# Redesigning a minibinder for ParA

The target is the putative partition protein ParA from Gammaproteobacteria.

Target sequence: MNQIFIANPKGGCGKTTISTQIAGYYANLGYRVLLVDHDAQKSSSDWLASRPARCSSIQLRATTVETPVSDGEAEVVVHDMPAAWSLDHVADIIHAGDKVLVPVLSSPTDIKACLRFLMELYRSGIFEAGIRMGMVANRSREHTRYYKILIEFLERLESPLVANLRDTQNYVRAMDRGLTIFDLPESRVAADLAQWQPIFDWLDVAPPANPVHTAEALAV

Starting binder: MSEEERERAMRELKKLVLEVGEAMDDEKSEEEAIKALSKVLEEEKESPSNDVTLVMQRVRDELDRRGGGDINIEVLKDLIDLFILKQRRSRQ

Structure prediction before any mutation:
């Protein structure tokens, strides 16, 4: 079982977008995927409710209670974490080998908020528990020399920038229909697909044991 | 901490302050970062510490004194705090 926690230091950083896209990606590859929506606003739940029945199946757990996921329940579990979460509340559900992805916007203010969050995670002992953390730059427009040097130092602290996702309407267009960019024709989203590959390389999820049916790409 | 580990940590601290400081889009913030590092290194020359995390703490404190509240200095302080946390946990 592979658990992926999507957490951010503040709202509006793309947590739900990243959660839904990861869930859709692995579902399209034939994994048994569970999406756990921890957010009181239930944005991931609403997205899944609008997902066409012909698309690859994703199971939903919409809860505010931090209940452990059973090993046989899914092969990939995506946790869409609330903005104001406590590591004490997830201590029973997060284990060695699990991964935390932190969506971050690229302004200095957003970076500072992200660093404060990373320090809270380090102080909690999450790093010593064998949990890996990585950042995803969301709605990235430009990479200054300052940003590139900062990322180099964070990589040495085992908090690498895993990927840069461009600012595009493709996510909104897909999500409004219960879709992901992985449900769209490749010709429409090729640049976006390329930007996601480093995320899936970093997640390094083993192939599914018993692949389930996969959906074909939808016309945009 | 071995002398090799201390030397490596000191090199990483200097690299962090100088490279991040240089890359800041603000010459004033870069000047303050260099001044903070230089002051602490001069003090270390006179009274060397055995624990590099104390040196890191002093650089962080001097940055706060010189430029606390500036977002670029605050990011640099947070990076140093992460280095301190990682150093302390690796020794436990």
């Amino acid at each position: 079982m592979n658990q992926i926690f999507i957490a951010n230091p503040k709202g509006g950083c793309g947590k739900t977008t990243i959660s839904t896209q990861i869930a859709g990606y692995y579902a399209n590859l034939g994994y048994r995927v569970l999406l756990v929506d921890h957010d009181a606003q239930k944005s991931s739940s609403d997205w899944l409710a609008s997902r066409p029945a012909r698309c690859s199946s994703i199971q939903l757990r919409a809860t505010t209670v931090e209940t452990p996921v059973s090993d046989g329940e899914a092969e990939v579990v995506v946790h869409d974490m609330p903005a104001a979460w406590s590591l004490d509340h997830v201590a029973d559900i997060i284990h060695a080998g699990d991964k935390v992805l932190v969506p971050v916007l690229s302004s200095p203010t957003d970076i500072k908020a992200c660093l404060r969050f990373l320090m809270e995670l380090y102080r909690s002992g999450i790093f010593e528990a064998g949990i890996r953390m990585g950042m995803v730059a969301n709605r990235s427009r430009e990479h200054t020399r300052y940003y590139k040097i900062l990322i180099e130092f964070l990589e040495r602290l085992e908090s690498p920038l895993v990927a840069n996702l461009r600012d595009t309407q493709n996510y909104v267009r897909a999500m409004d229909r219960g879709l992901t960019i992985f449900d769209l024709p490749e010709s429409r989203v090729a640049a976006d697909l390329a930007q996601w590959q480093p995320i899936f390389d970093w997640l390094d999820v083993a192939p599914p044991a018993n692949p389930v049916h996969t959906a074909e790409a939808l016309a945009v | 901490m071995s002398e090799e580990e201390r030397e490596r940590a000191m090199r990483e601290l200097k690299k962090l302050v100088l490279e991040v400081g240089e890359a800041m889009d603000d010459e004033k913030s870069e000047e303050e970062a260099i001044k903070a590092l230089s002051k602490v290194l001069e003090e270390e020359k006179e009274s060397p510490s055995n624990d590099v995390t104390l040196v890191m703490q002093r650089v962080r404190d001097e940055l706060d004194r010189r430029g606390g509240g500036d977002i670029n200095i605050e990011v640099l302080k947070d990076l140093i705090d992460l280095f301190i946390l990682k150093q302390r946990r690796s020794r436990q």

All structures and binding effects here are predicted by computation, not measured.

## K15->E

Q: What does reversing a charge in the binder's helix 1 do?

A: The calculation is essentially indifferent, so the starting design remains the incumbent, the best so far. K15 rests against target F153, near the like-charged R156. E15 forms a salt bridge with R156 but loses the F153 contact, and the effects may cancel.

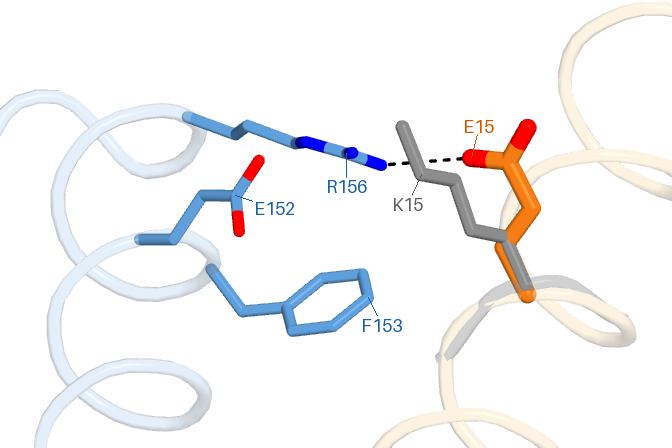
K15->E near target F153 and R156, with the old side chain gray, the new one orange and target residues blue. In every panel, a dashed line is a polar contact in that particular model; some don't hold up in repeat predictions, and the text doesn't count them.

## N72->Q

Q: Does a longer amide in helix 4 matter?

A: It is strongly favored by the calculation and becomes the incumbent. N72 only grazes target Y146, while Q72 packs against it. The extra methylene probably supplies the reach, although binder V20 loses contact with target F153.

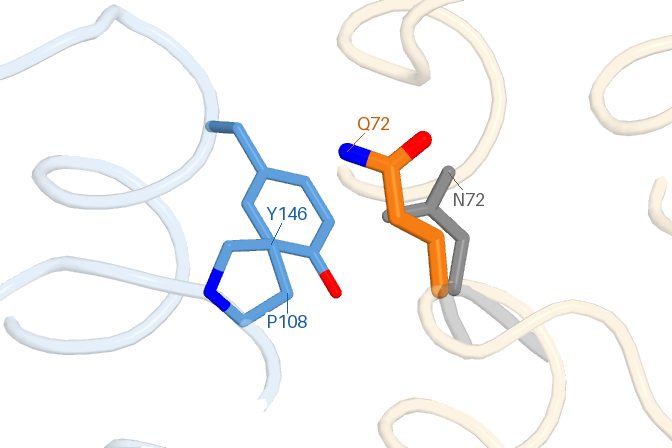
N72->Q with target P108 and Y146.

## E19->A

Q: How does trimming this helix 1 glutamate fare?

A: The calculation disfavors it. E19 lies against target I149, and A19 touches both I149 and F153, so the contacts do not explain the setback.

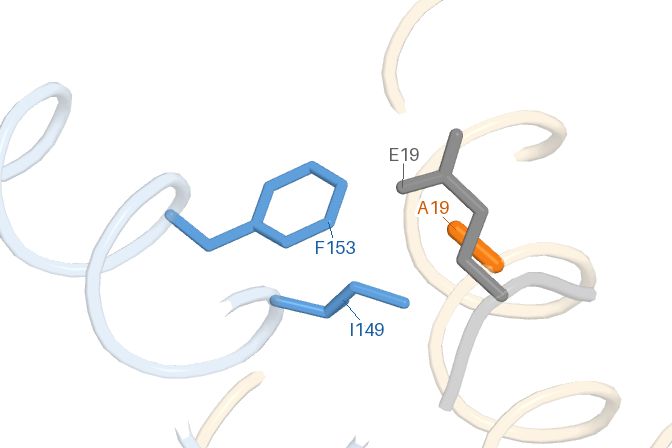
E19->A with target I149 and F153.

## L16->A and D78->F

Q: What if helix 1 loses bulk while helix 4 gains a ring?

A: This design is heavily disfavored, and it docks differently. A16 gives up L16's contact with target F153. D78 pairs with target K112 and packs against L115 and M119; F78 instead meets M119, Y122, F153 and L157. Either replacement could be responsible.

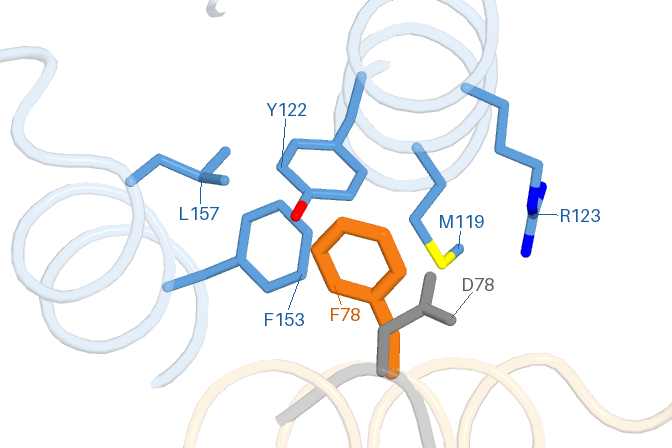
D78->F with target M119, Y122, F153 and L157, the old binder overlaid on the new pose.

## I34->V

Q: Does a smaller side chain in helix 2 register?

A: The calculation shows no real preference, and the incumbent stays. Neither residue makes lasting contact with the target.

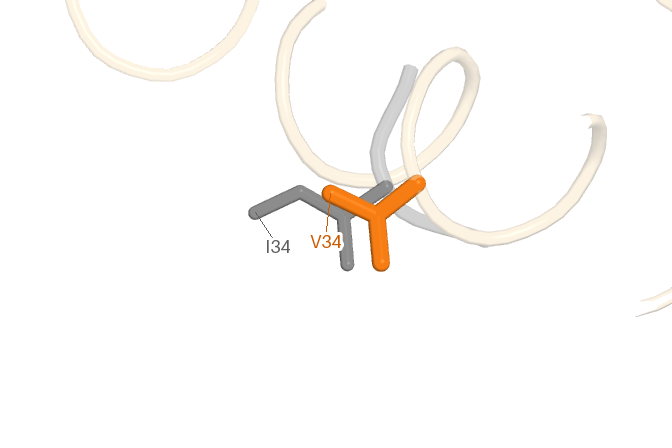
I34->V, with no target residue close enough to draw.

## E12->H, E19->N, D81->E and R89->L

Q: What comes of rearranging charges across helices 1 and 4?

A: The design is neither favored nor disfavored, and is not kept. H12 and L89 forfeit salt bridges to target R156 and E128, with L89 settling against Y122. E81 gains bridges to target R116 and R123, while N19 keeps the I149 contact. Gains and losses plausibly balance.

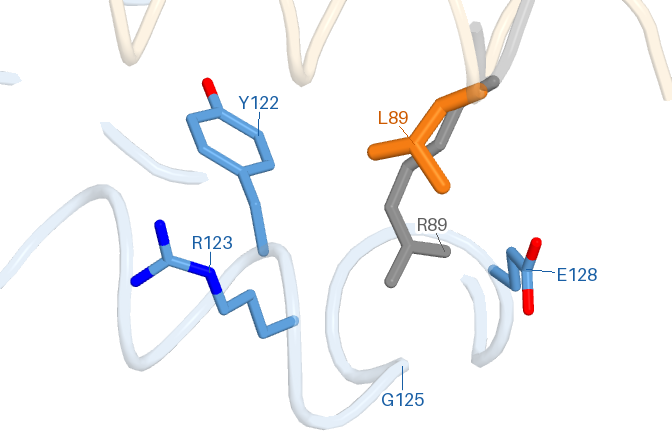
R89->L with target Y122, R123 and E128.

## L16->V, A23->K, V75->M and L79->Y

Q: Can these nonpolar interface positions be reshaped together?

A: The calculation strongly disfavors the set and finds no reliable binding arrangement. In the incumbent, binder L16 meets target F153, A23 meets R145 and Y146, V75 meets K112 and L150, and L79 meets L115, L150 and L154. Crowding is possible, but no single replacement can be blamed.

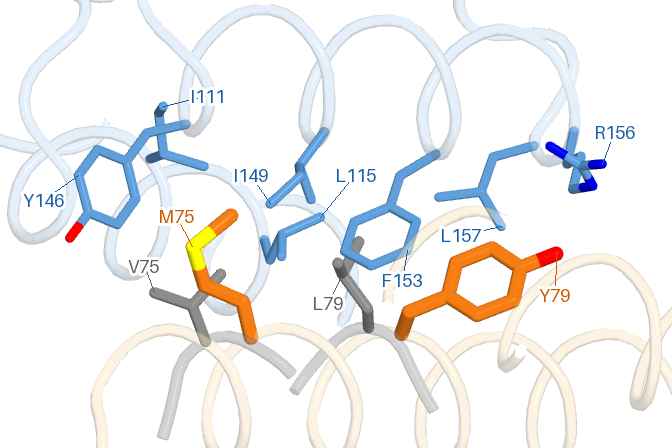
V75->M and L79->Y with target L115, Y146, F153 and L157.

## E74->A, L82->Y, L85->Y and R89->K

Q: How does helix 4 take these replacements?

A: They are sharply disfavored, leaving the docking uncertain. The incumbent's E74 touches target K112, its two leucines cover M119, Y122, R123 and L157, and R89 pairs with E128. Tyrosines may be too bulky here, though their effect is not isolated.

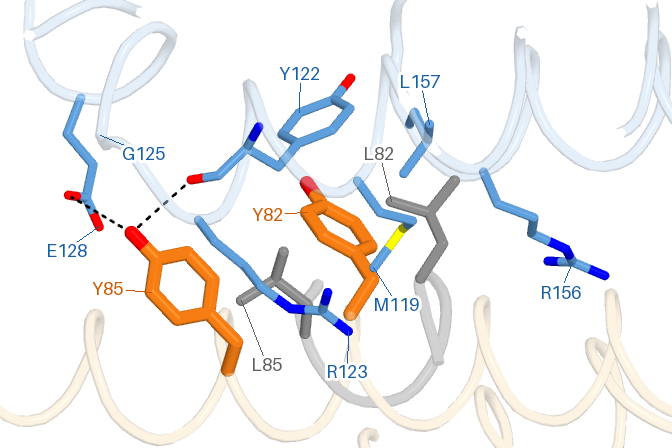
L82->Y and L85->Y with target M119, Y122, R123 and L157.

## D78->W

Q: What does tryptophan do in the middle of helix 4?

A: It is disfavored by a wide margin. W78 packs against target L115 and R116 but cannot reproduce D78's salt bridge to K112. The binder shifts, and its L16 and E19 leave target F153 and I149. This basic patch seems to suit a small acid.

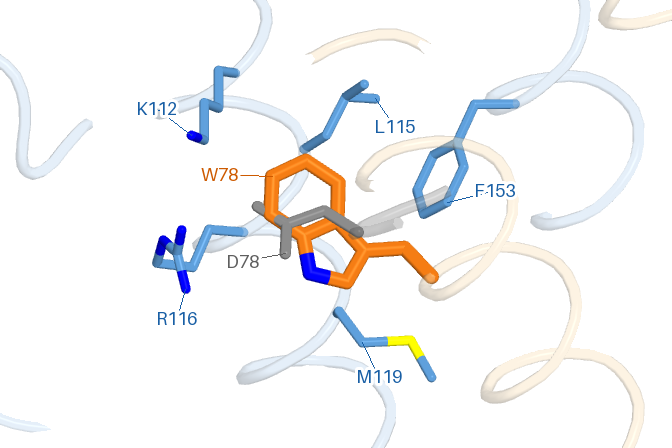
D78->W with target K112, L115, R116 and M119.

## I71->N and D78->V

Q: What if polar and nonpolar character trade places along helix 4?

A: The calculation disfavors the pair. N71 exchanges packing against target P108, T109 and K112 for hydrogen bonds to the latter two. V78 retains only the L115 contact. Losing the K112 salt bridge may again matter, but position 71 could contribute.

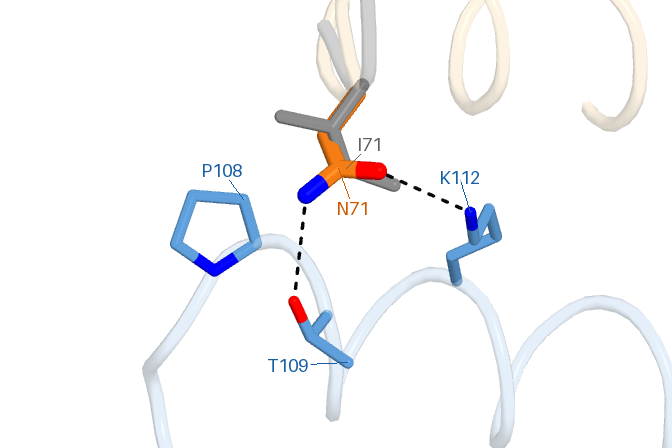
I71->N with target P108, T109 and K112.

## E12->F, L16->M, E19->A and V20->M

Q: How does a more hydrophobic helix 1 fare?

A: It is favored by the calculation and becomes the incumbent. F12 trades a salt bridge with target R156 for packing against F153, R156 and L157. M20 extends V20's coverage of target Y146 and L150 to I149 and F153, and M16 and A19 also touch F153. Enclosing that ring probably helps, but the credit belongs to the group: A19 alone was disfavored.

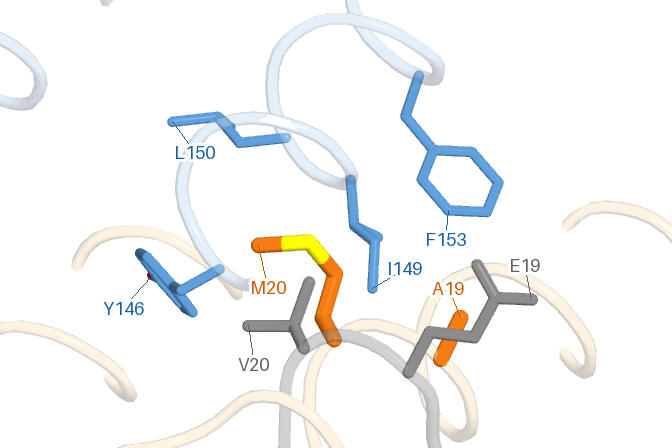
V20->M and E19->A with target Y146, I149, L150 and F153.

## A19->Y and I71->V

Q: What follows from enlarging one side chain and shrinking another?

A: The calculation rates it about level, so the incumbent stands. Y19 touches target F153 just as A19 does. V71 keeps target P108 but no longer reaches K112.

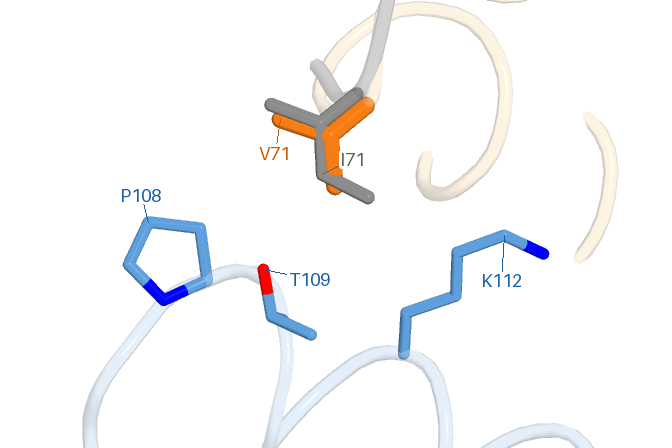
I71->V with target P108, T109 and K112.

## K15->E on the remodelled helix 1

Q: Does this charge reversal act differently beside its new neighbors?

A: Again it is neither favored nor disfavored, and is set aside. K15 just brushes target F153, whereas E15 packs against it and pairs with R156. Binder R89 loses some packing against target E128, perhaps offsetting this.

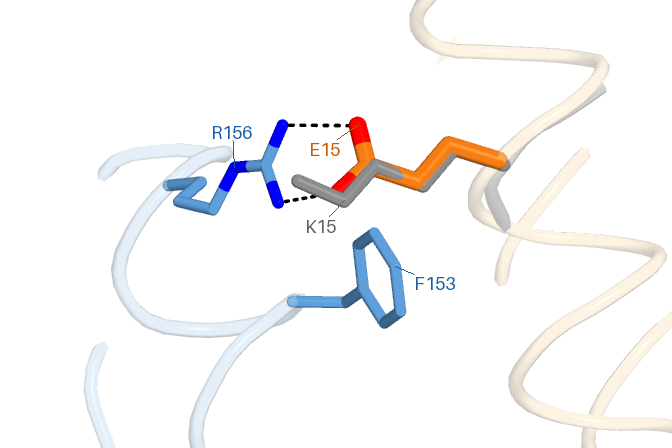
K15->E with target F153 and R156.

## K15->E and M56->A

Q: What if the same reversal accompanies a trim in helix 3?

A: The calculation favors this design, making it the incumbent. E15 again engages target F153 and R156, while neither M56 nor A56 has steady target contact. Since E15 alone changes little, A56 appears to contribute indirectly, perhaps through the binder's own packing. Binder D81 gains contact with target M119, and R89 gains F127 while losing a hydrogen bond to the Y122 backbone.

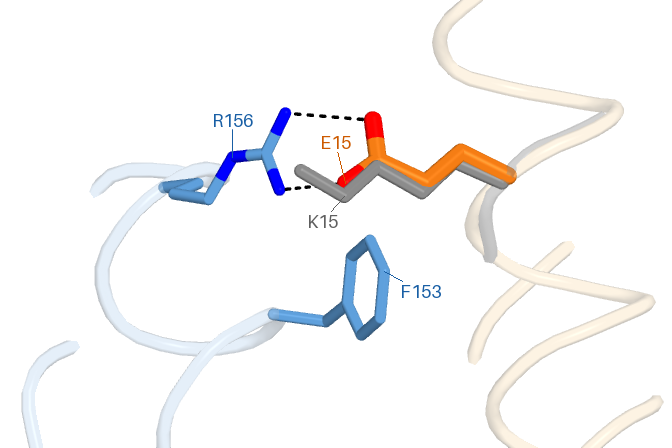
K15->E with target F153 and R156.

## D81->L

Q: What does leucine do in place of this helix 4 acid?

A: It is strongly disfavored by the calculation. D81 sits against target M119, while L81 meets R123 instead. An acid may better suit the nearby target arginines, consistent with the earlier E81 design holding level.

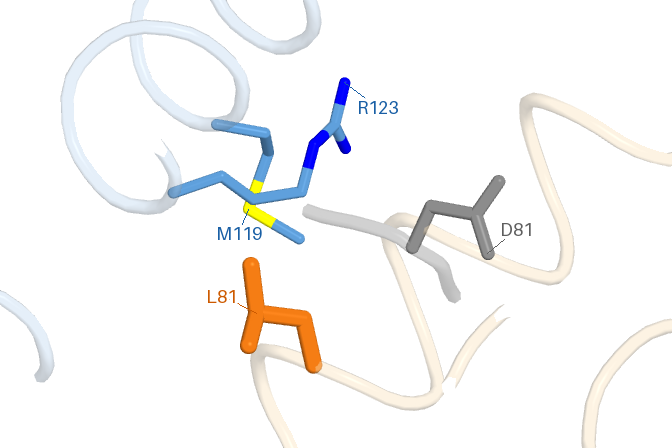
D81->L with target M119 and R123, the old binder overlaid on the new pose.

## F12->M, M24->D, L76->F and D81->N

Q: How do replacements spread across both contact helices and a loop fare?

A: The calculation heavily disfavors them and yields no dependable pose. They remove F12's ring from target F153, R156 and L157, put a charge where M24 meets target Y146, enlarge L76, which only skims Y146, and neutralize D81. Their separate effects are unknown.

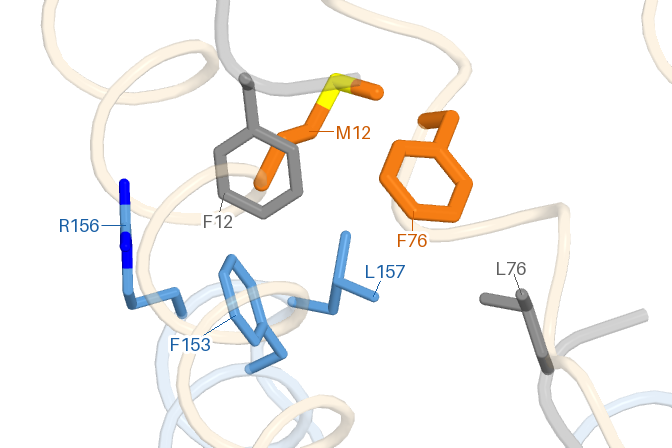
F12->M and L76->F with target F153, R156 and L157, the variant overlaid on the earlier design's pose.

## What the target wants

The best design carries E12->F, K15->E, L16->M, E19->A, V20->M, M56->A and N72->Q. The calculation strongly favors it over the start and models its interface confidently.

Final binder: MSEEERERAMRFLKEMVLAMGEAMDDEKSEEEAIKALSKVLEEEKESPSNDVTLVAQRVRDELDRRGGGDIQIEVLKDLIDLFILKQRRSRQ

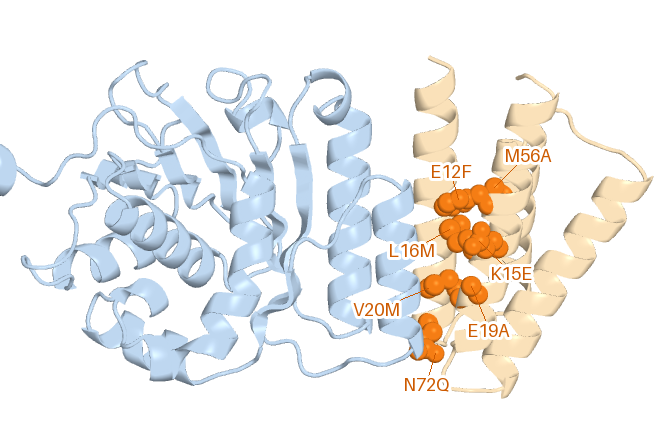
The final complex, with the target pale blue, the binder pale orange and the changed side chains as orange spheres.

The predictions favor a nonpolar helix 1, with binder F12, M16, A19 and M20 around target F153, and A23 and M24 against Y146. On helix 4, glutamine at 72 reaches that same tyrosine and gives the clearest single gain. Binder I71, V75, L79, L82, F83 and L85 provide hydrophobic packing from target P108 and L150 across to M119, Y122 and L157.

Around this surface, the favored design matches charges: binder E74 with target K112, D78 with K112 and R116, E15 with R156, and R89 with E128. The predictions support keeping aspartate at 78 and an acid at 81. They argue against hydrophobic replacements at either position, and suggest caution about adding several bulky side chains to helix 4 at once.